# A helical minibinder on the surface of cysteine dioxygenase

The starting design is a 63-residue minibinder that lays its second helix, and the loop after it, against cysteine dioxygenase from a Chloroflexota bacterium.

Target sequence: MNIVSRYTVEEFGHDVRQSLDANEAGMESILQLGHLLQRFGGENSRDYFWSIGEPATISSGLPGQKLYDDPDGLFRLLLAQYPPNTPTAIHSHEGWVVIGLLEGSERYTSWRRVDDGSTPLATLELVQDHHIMPGEFGYLYDGPFNVHRQAAEAEGAVELVLMKGRGQRLEHIDEATGECSQPMELNR

Starting binder: MTKREQLIEFLEAALEAINDPDTPKSEIRFLVQAAQVLLDELGEPIPPNMDKEDVEEYLEEFR

Structure prediction before any mutation:
Amino acid sequence: MNIVSRYTVEEFGHDVRQSLDANEAGMESILQLGHLLQRFGGENSRDYFWSIGEPATISSGLPGQKLYDDPDGLFRLLLAQYPPNTPTAIHSHEGWVVIGLLEGSERYTSWRRVDDGSTPLATLELVQDHHIMPGEFGYLYDGPFNVHRQAAEAEGAVELVLMKGRGQRLEHIDEATGECSQPMELNR
Amino acid sequence: MTKREQLIEFLEAALEAINDPDTPKSEIRFLVQAAQVLLDELGEPIPPNMDKEDVEEYLEEFR
Repeated sequence: MNIVSRYTVEEFGHDVRQSLDANEAGMESILQLGHLLQRFGGENSRDYFWSIGEPATISSGLPGQKLYDDPDGLFRLLLAQYPPNTPTAIHSHEGWVVIGLLEGSERYTSWRRVDDGSTPLATLELVQDHHIMPGEFGYLYDGPFNVHRQAAEAEGAVELVLMKGRGQRLEHIDEATGECSQPMELNR
Repeated sequence: MTKREQLIEFLEAALEAINDPDTPKSEIRFLVQAAQVLLDELGEPIPPNMDKEDVEEYLEEFR
């Protein structure tokens, strides 16, 4: 079945690319990406996302949908579904991430990494810790502000995840010890 | 534009957004985090969950 869309994933991808080109991936570009995600999520049904998606394993190891890969590899869009009360590991990404919540809710916590990365032990300072509701967005900047945890609450969470590059997690960080380890390898 | 000038702009925008009941929470959080990034780059401490009082204190310091 062909699902008609007033704002297709190809149009979204083009707009993301224009935003990144115009702002050289600066801080203002991240806000614009959040607004684009809001529009994309608000103008399309869940049936549309399923119709364009390809099955994928998301960075948490859970099943999800790959909705878009930038032809030049500058960013990737996923649809992620988290079961109720399911936290991610504390982890870092290769760069920025923008998360647009569609359903449910999640606690969103971000940190700055204050150690220099020369050992396998991380030291983190809290930056923000809040709840994200449908229609709201979470932001993660480039390093050292590239560490976060998402914790789906009682209703679970369904979200769009727009990520720099292929969305690769760089490290998992143990909450108790700060010990860094390698995450599961994602889709190529 | 200097990092100090950028910080002042983000802090002023954050304060205006905090004081406007129609501004979405995600936009406020973005403006505050942008300020936190610039504070870090200037070697300043970063208050966790930086609030209106923190914004006002830094504006007084840097204006």

In the middle of the interface, the binder's Phe30 and Val37 rest on a hydrophobic patch around the target's Met27 and Tyr141. Nearby, the binder's Arg29, Gln36 and Asn49 hydrogen-bond to a target strand running from Leu126 to Ile132.

All structures and binding outcomes here are computed, and none has been measured. Each trial makes two swaps in the running best, initially the starting design. Swapped residues always belong to the binder, and the partners they touch belong to the target.

## The second helix and the loop beyond it

Do p.Ala34Gly and p.Val37Ile hurt binding? Ala34 grazes the target's Met27 and Tyr141, while Val37 packs against both and Phe145. No, predicted binding is essentially unchanged, so the running best stays. Ile37 keeps the same three partners and Gly34 still brushes Met27, which suggests the patch tolerates these small adjustments.

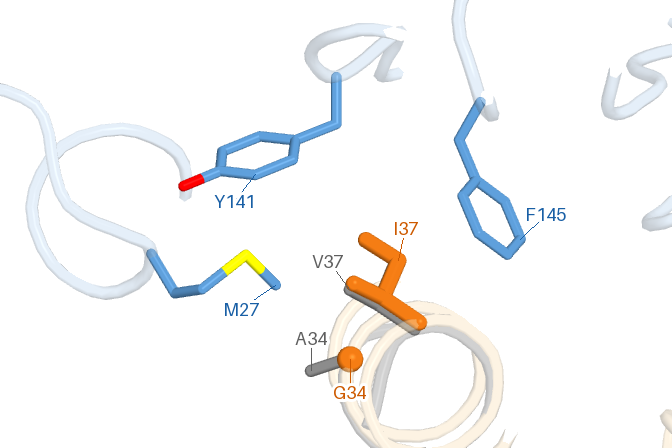
The swaps p.Val37Ile and p.Ala34Gly near Met27, Tyr141 and Phe145, with old side chains gray, new ones orange and target residues blue. Throughout, dashed lines are the polar contacts of just the one model drawn; the text counts only contacts that most of the models share.

How do p.Ser26Met and p.Phe30Trp look for binding? Ser26 hydrogen-bonds to the backbone of target Phe137, and Phe30 nestles among Met27, Ile30, Leu31, Tyr139 and Tyr141. Very poor: predicted binding deteriorates sharply. Met26 cannot make the serine's bond, and Trp30 bonds to the Met27 backbone but leaves Ile30 and both tyrosines. The larger ring may not fit the hollow.

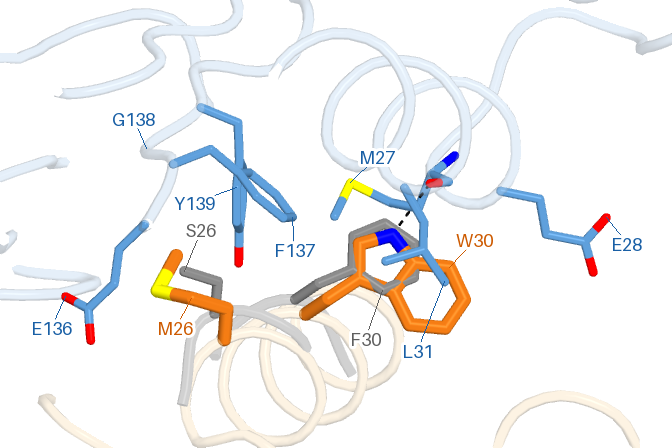
The swaps p.Phe30Trp and p.Ser26Met beside target Met27, Leu31, Phe137 and Tyr139.

How does binding shift, if at all, with p.Ser26Gly and p.Asn49His? Ser26 holds target Phe137, while Asn49 bonds to the backbone at Val127 and Asp129. The prediction shifts far downward. No reliable pose emerges, perhaps because polar anchors at both ends of the interface change together.

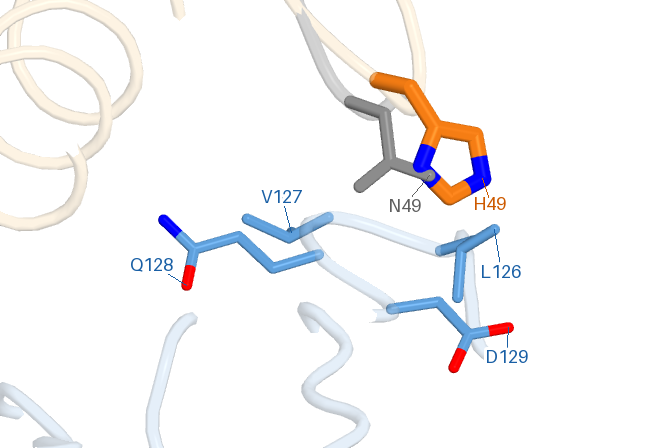
The swap p.Asn49His beside target Val127, Gln128 and Asp129.

Do p.Leu38Met and p.Ile46Val hurt binding? Leu38 touches target Met27, and Ile46, in the loop, touches Phe145. No, they are predicted to help, and this becomes the running best. Met38 has no steady partner, while the shorter Val46 lies against Arg112. The loop may settle more comfortably, but the contacts do not really explain the gain.

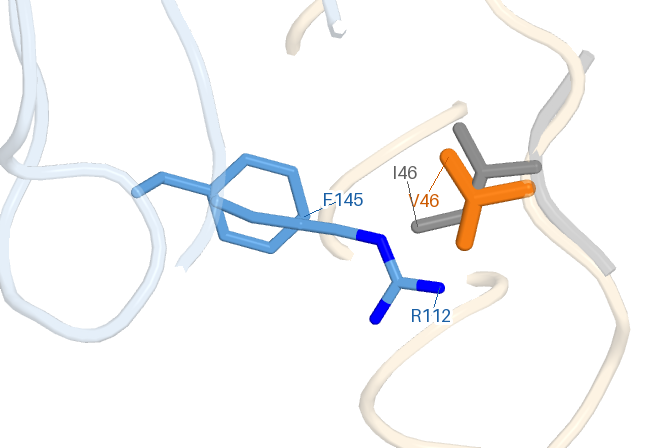
The swap p.Ile46Val with target Arg112 and Phe145.

## Charges and rings along the helix

How do p.Ser26Val and p.Arg29Asn look? Ser26 bonds to target Phe137, while Arg29 lies on His130 and forms a salt bridge with Glu136. Predicted binding deteriorates badly. Val26 still touches Phe137 but has no hydroxyl to bond with, and Asn29 makes backbone bonds without reaching His130 or Glu136. Both losses plausibly loosen this end of the helix.

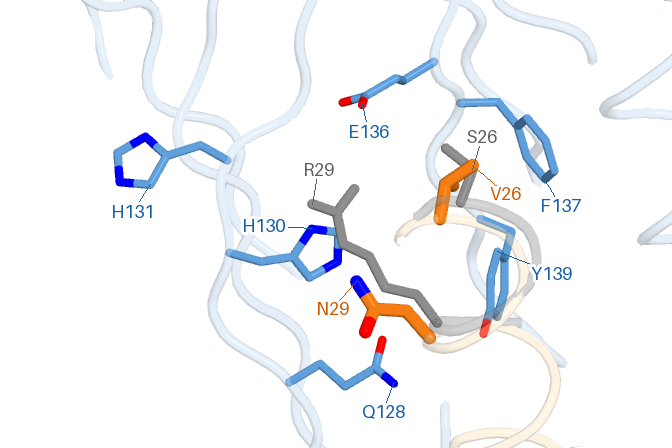
The swaps p.Arg29Asn and p.Ser26Val near target His130, Glu136 and Phe137.

Which way does binding move with p.Ala34Arg and p.Asp40Glu? Ala34 sits on target Met27, and Asp40 pairs with Arg112 while touching Phe145. It moves downward in the prediction. Arg34 gains a salt bridge to Glu28, but Glu40 rests on Pro144 and Phe145 and gives up Arg112. The new charge pair apparently does not make up for the old one.

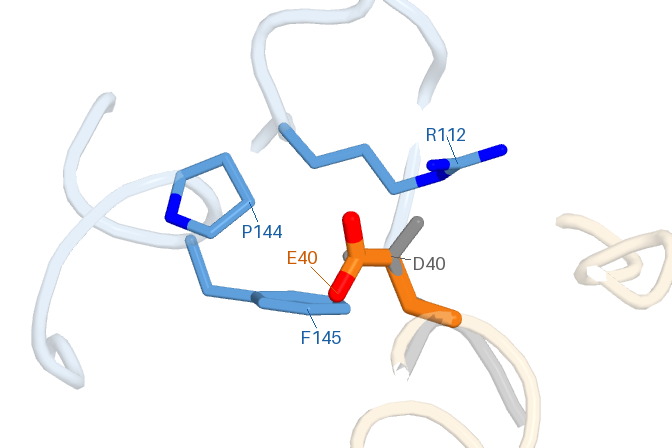
The swap p.Asp40Glu among target Arg112, Pro144 and Phe145.

Do p.Phe30Asp and p.Gln36His hurt binding? Phe30 fills the target's hydrophobic hollow, and Gln36 bonds to the Val127 backbone. Yes, the predicted damage is severe, and the binder has no convincing placement. Burying a carboxylate among greasy side chains is probably costly, though the histidine may contribute too.

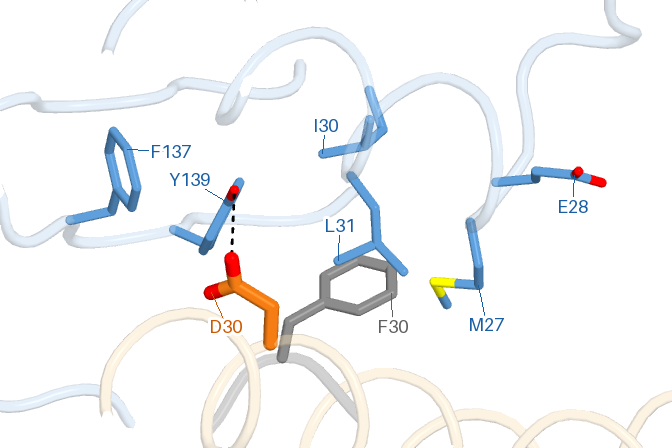
The swap p.Phe30Asp facing target Met27, Ile30, Leu31 and Tyr139.

What is the outlook for p.Arg29Gly and p.Pro48Leu? Arg29 engages target Gln128, His130 and Glu136, while Pro48 leans on Leu126. It is bleak, with far weaker predicted binding. Leu48 keeps the proline's partner, but Gly29 only skims Gln128, and the binder's Gln36 loses its bond to Val127. Glycine leaves His130 uncovered and may also destabilize the helix.

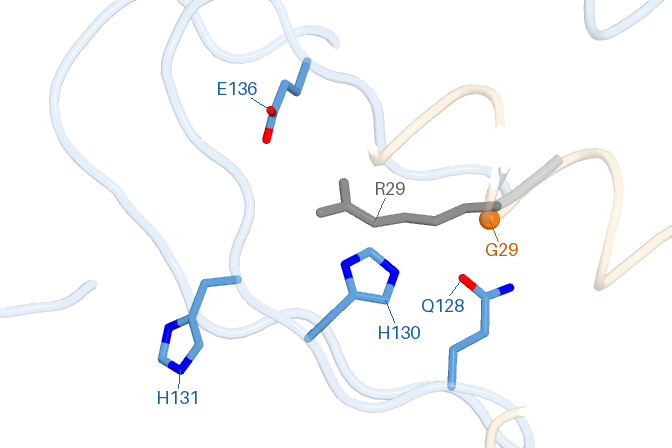
The swap p.Arg29Gly beside target Gln128, His130 and Glu136.

Does binding shift with p.Lys25Arg and p.Arg29Trp? Lys25 hardly reaches target Glu136, whereas Arg29 pairs with it and covers His130. Predicted binding shifts upward, giving a new running best. Arg25 takes over the salt bridge and bonds to the His131 backbone, while Trp29 lies on His130 and keeps the backbone bond to Gln128. The pair seems to divide the work, with charge supplied from one helical turn and a broad ring from the next.

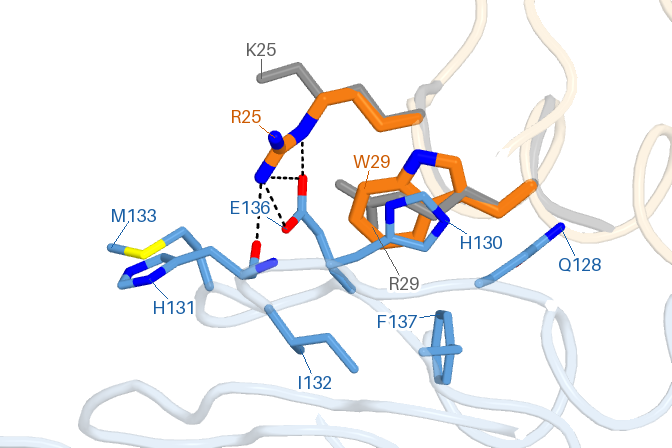
The swaps p.Arg29Trp and p.Lys25Arg near target His130, His131 and Glu136.

Do p.Phe30Arg and p.Asn49Arg hurt binding? Phe30 occupies the hollow beside target Met27, and Asn49 fastens to Val127, Gln128 and Asp129. Yes, predicted binding falls steeply. Arg49 forms a salt bridge with Asp129, but Arg30 retains only Leu31 and Tyr139. A flexible, charged side chain is likely a poor substitute for the buried ring.

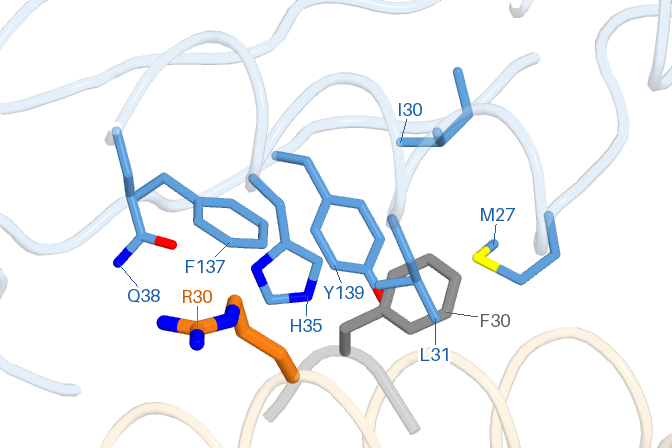
The swap p.Phe30Arg with target Met27, Ile30, Leu31 and Tyr139.

## The strand edge at Val127 and Gln128

How do p.Gln36His and p.Val37Leu look? Gln36 now bonds to both the target's Val127 backbone and Gln128, and Val37 touches Met27, Tyr141 and Phe145. Very poor, according to the prediction. His36 packs against Val127 and Phe145 but makes neither bond, and Leu37 loses Met27. Simple packing seems not to replace the amide's hydrogen bonds.

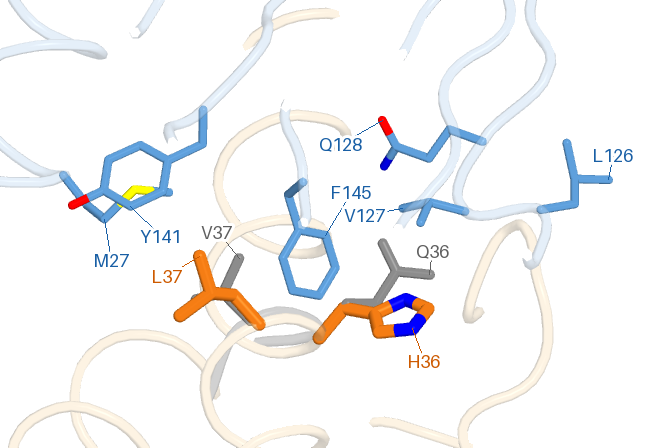
The swaps p.Gln36His and p.Val37Leu near target Met27, Val127, Gln128 and Phe145.

How does binding respond to p.Glu9Ile and p.Gln36Lys? Glu9, on the first helix, sits near the like-charged target Glu28, while Gln36 holds Val127 and Gln128. Predicted binding goes down. Ile9 removes the like-charge pairing but finds no lasting contact, and Lys36 bonds only to Val127. Lysine can donate hydrogen bonds but cannot accept them, which may make it an incomplete stand-in.

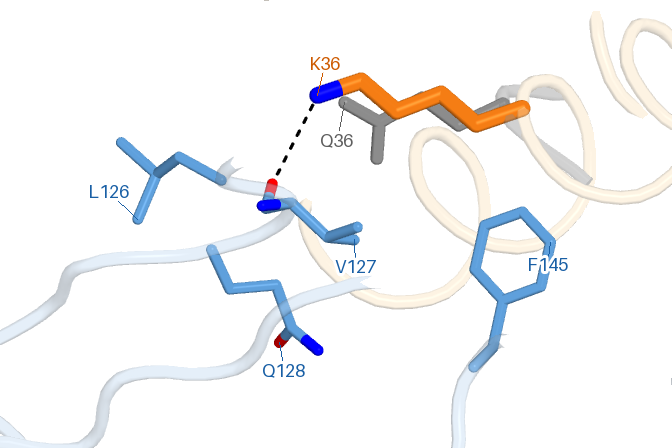
The swap p.Gln36Lys beside target Val127 and Gln128.

Do p.Gln36Tyr and p.Val46Phe hurt binding? Gln36 makes its two bonds to the target strand, and Val46 rests on Arg112. Yes, they are predicted to hurt a great deal. Tyr36 keeps the Val127 bond but drops Gln128, while Phe46 reaches both Arg112 and Phe145. Two added rings may crowd this corner, although the contacts alone do not explain so large a fall.

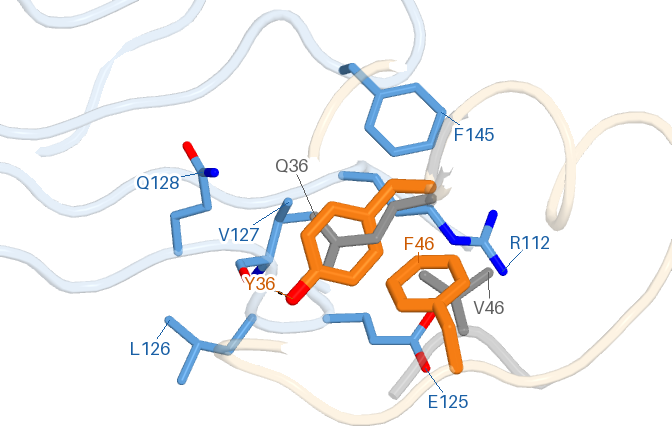
The swaps p.Gln36Tyr and p.Val46Phe near target Arg112, Val127, Gln128 and Phe145.

What are the prospects for p.Ser26Tyr and p.Gln36Val? Ser26 tucks against target Glu136 and Phe137, and Gln36 reaches across to Val127 and Gln128. Expected binding deteriorates greatly, with no trustworthy pose. Tyrosine may be too bulky for the serine's niche, and valine has no polar group to offer the strand.

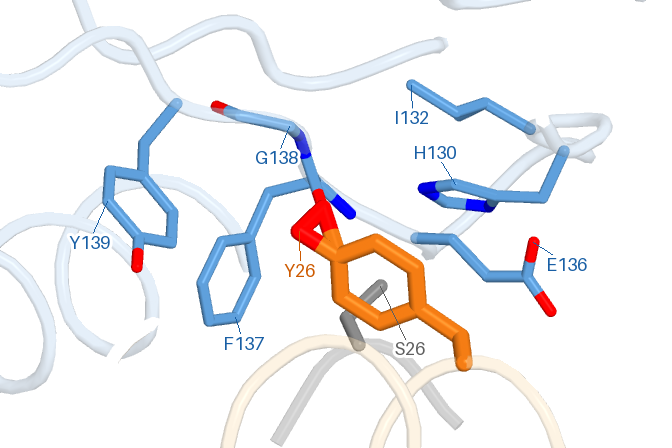
The swap p.Ser26Tyr beside target Glu136, Phe137 and Tyr139.

## The patch around Tyr139 and Tyr141

How does binding shift with p.Gln33Phe and p.Met38Leu? Gln33 touches target Val127 and Tyr141, and Met38 only brushes Met27. It shifts upward in the prediction, and this becomes the running best. Phe33 keeps both partners and adds Met27, Tyr139, Leu140 and Phe145, while the restored Leu38 makes no steady contact. The likely explanation is that the ring fills hydrophobic space between the target's helix and strands.

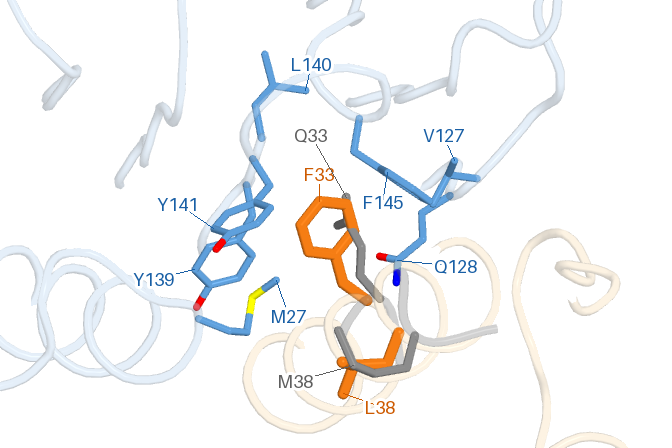
The swaps p.Gln33Phe and p.Met38Leu near target Met27, Val127, Tyr139, Tyr141 and Phe145.

Do p.Trp29Gly and p.Phe33Gln hurt binding? Trp29 covers target His130 and Ile132, and Phe33 spans the central patch. Yes, predicted binding is far weaker. Gly29 keeps just the backbone bond to Gln128, Gln33 retreats to Val127 and Tyr141, and the binder's Gln36 lets go of Gln128. Removing both rings probably uncovers too much surface.

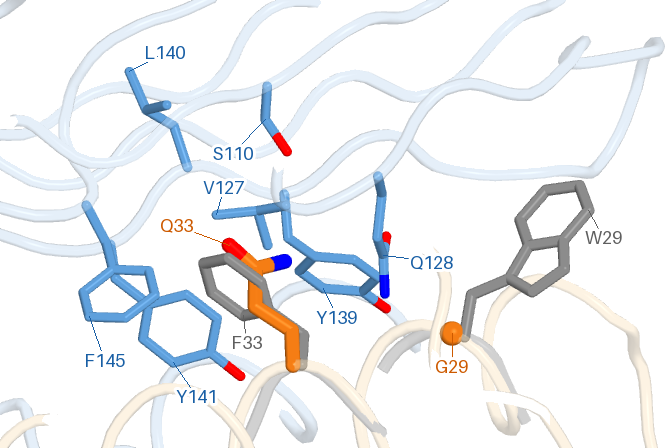
The swaps p.Phe33Gln and p.Trp29Gly with target Val127, Gln128, Tyr139 and Tyr141.

How do p.Phe33Leu and p.Ala34Ile look? Phe33 reaches across the target from Met27 to Val127, and Ala34 touches Met27. Unremarkable: predicted binding is about level, and the running best stands. Leu33 touches only Tyr139, but Ile34 packs on Met27 and Tyr141, and the binder's Ser26 regains a bond to Phe137. These gains may offset the missing ring.

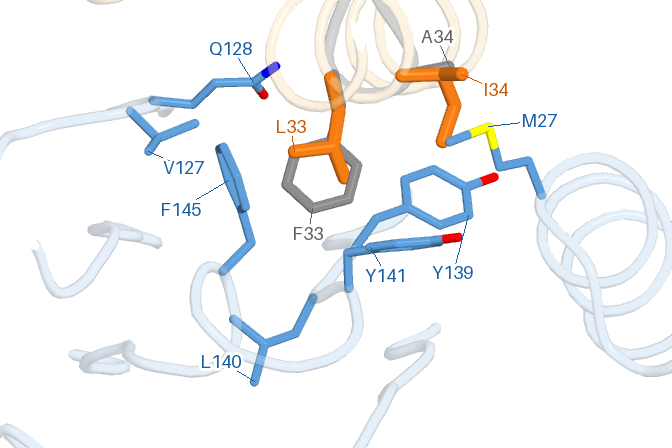
The swaps p.Phe33Leu and p.Ala34Ile near target Met27, Tyr139 and Tyr141.

Where does binding go with p.Phe33Leu and p.Gln36Leu? Phe33 covers the central patch, and Gln36 bonds to target Val127 and Gln128. The prediction drops a long way, and no dependable pose is found. Leu33 is tolerated in the previous trial, so suspicion falls on losing the glutamine, though the helping Ile34 is also absent here.

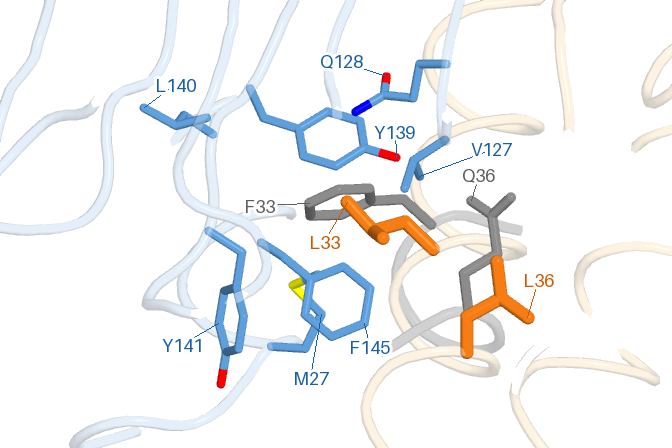
The swaps p.Phe33Leu and p.Gln36Leu near target Val127, Gln128 and Tyr141.

## The whole interface

The overall best carries p.Lys25Arg, p.Arg29Trp, p.Gln33Phe and p.Ile46Val, with position 38 back at leucine. It is predicted to bind far better than the starting design, through a confidently modelled interface.

Final binder: MTKREQLIEFLEAALEAINDPDTPRSEIWFLVFAAQVLLDELGEPVPPNMDKEDVEEYLEEFR

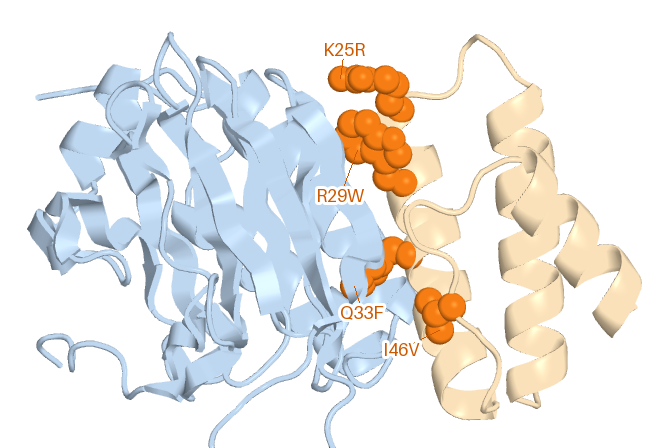
The final complex, with the target pale blue, the binder pale orange and side chains that differ from the start as orange spheres.

Because the swaps come in pairs, the role of any single position is an inference. The predictions favor a hydrophobic center on the binder: Phe30 in the hollow by target Met27, Leu31 and Tyr139, with Phe33 and Val37 over Tyr141 and Phe145. Leu33 combined with Ile34 does about as well, and isoleucine looks acceptable at 37.

Around that center, they favor Arg25 for the target's Glu136, Trp29 over His130, a small polar Ser26 beside Phe137, and Asp40 and a compact Val46 at Arg112. The amides of Gln36 and Asn49 suit the strand from Val127 to Asp129, whose backbone offers hydrogen-bonding partners.

They argue against charge or extra bulk at binder position 30, glycine or asparagine at 29, and replacing Ser26 or Gln36, since every variant that changes either one fares worse. A new salt bridge at the rim does not appear to pay for disturbing these anchors.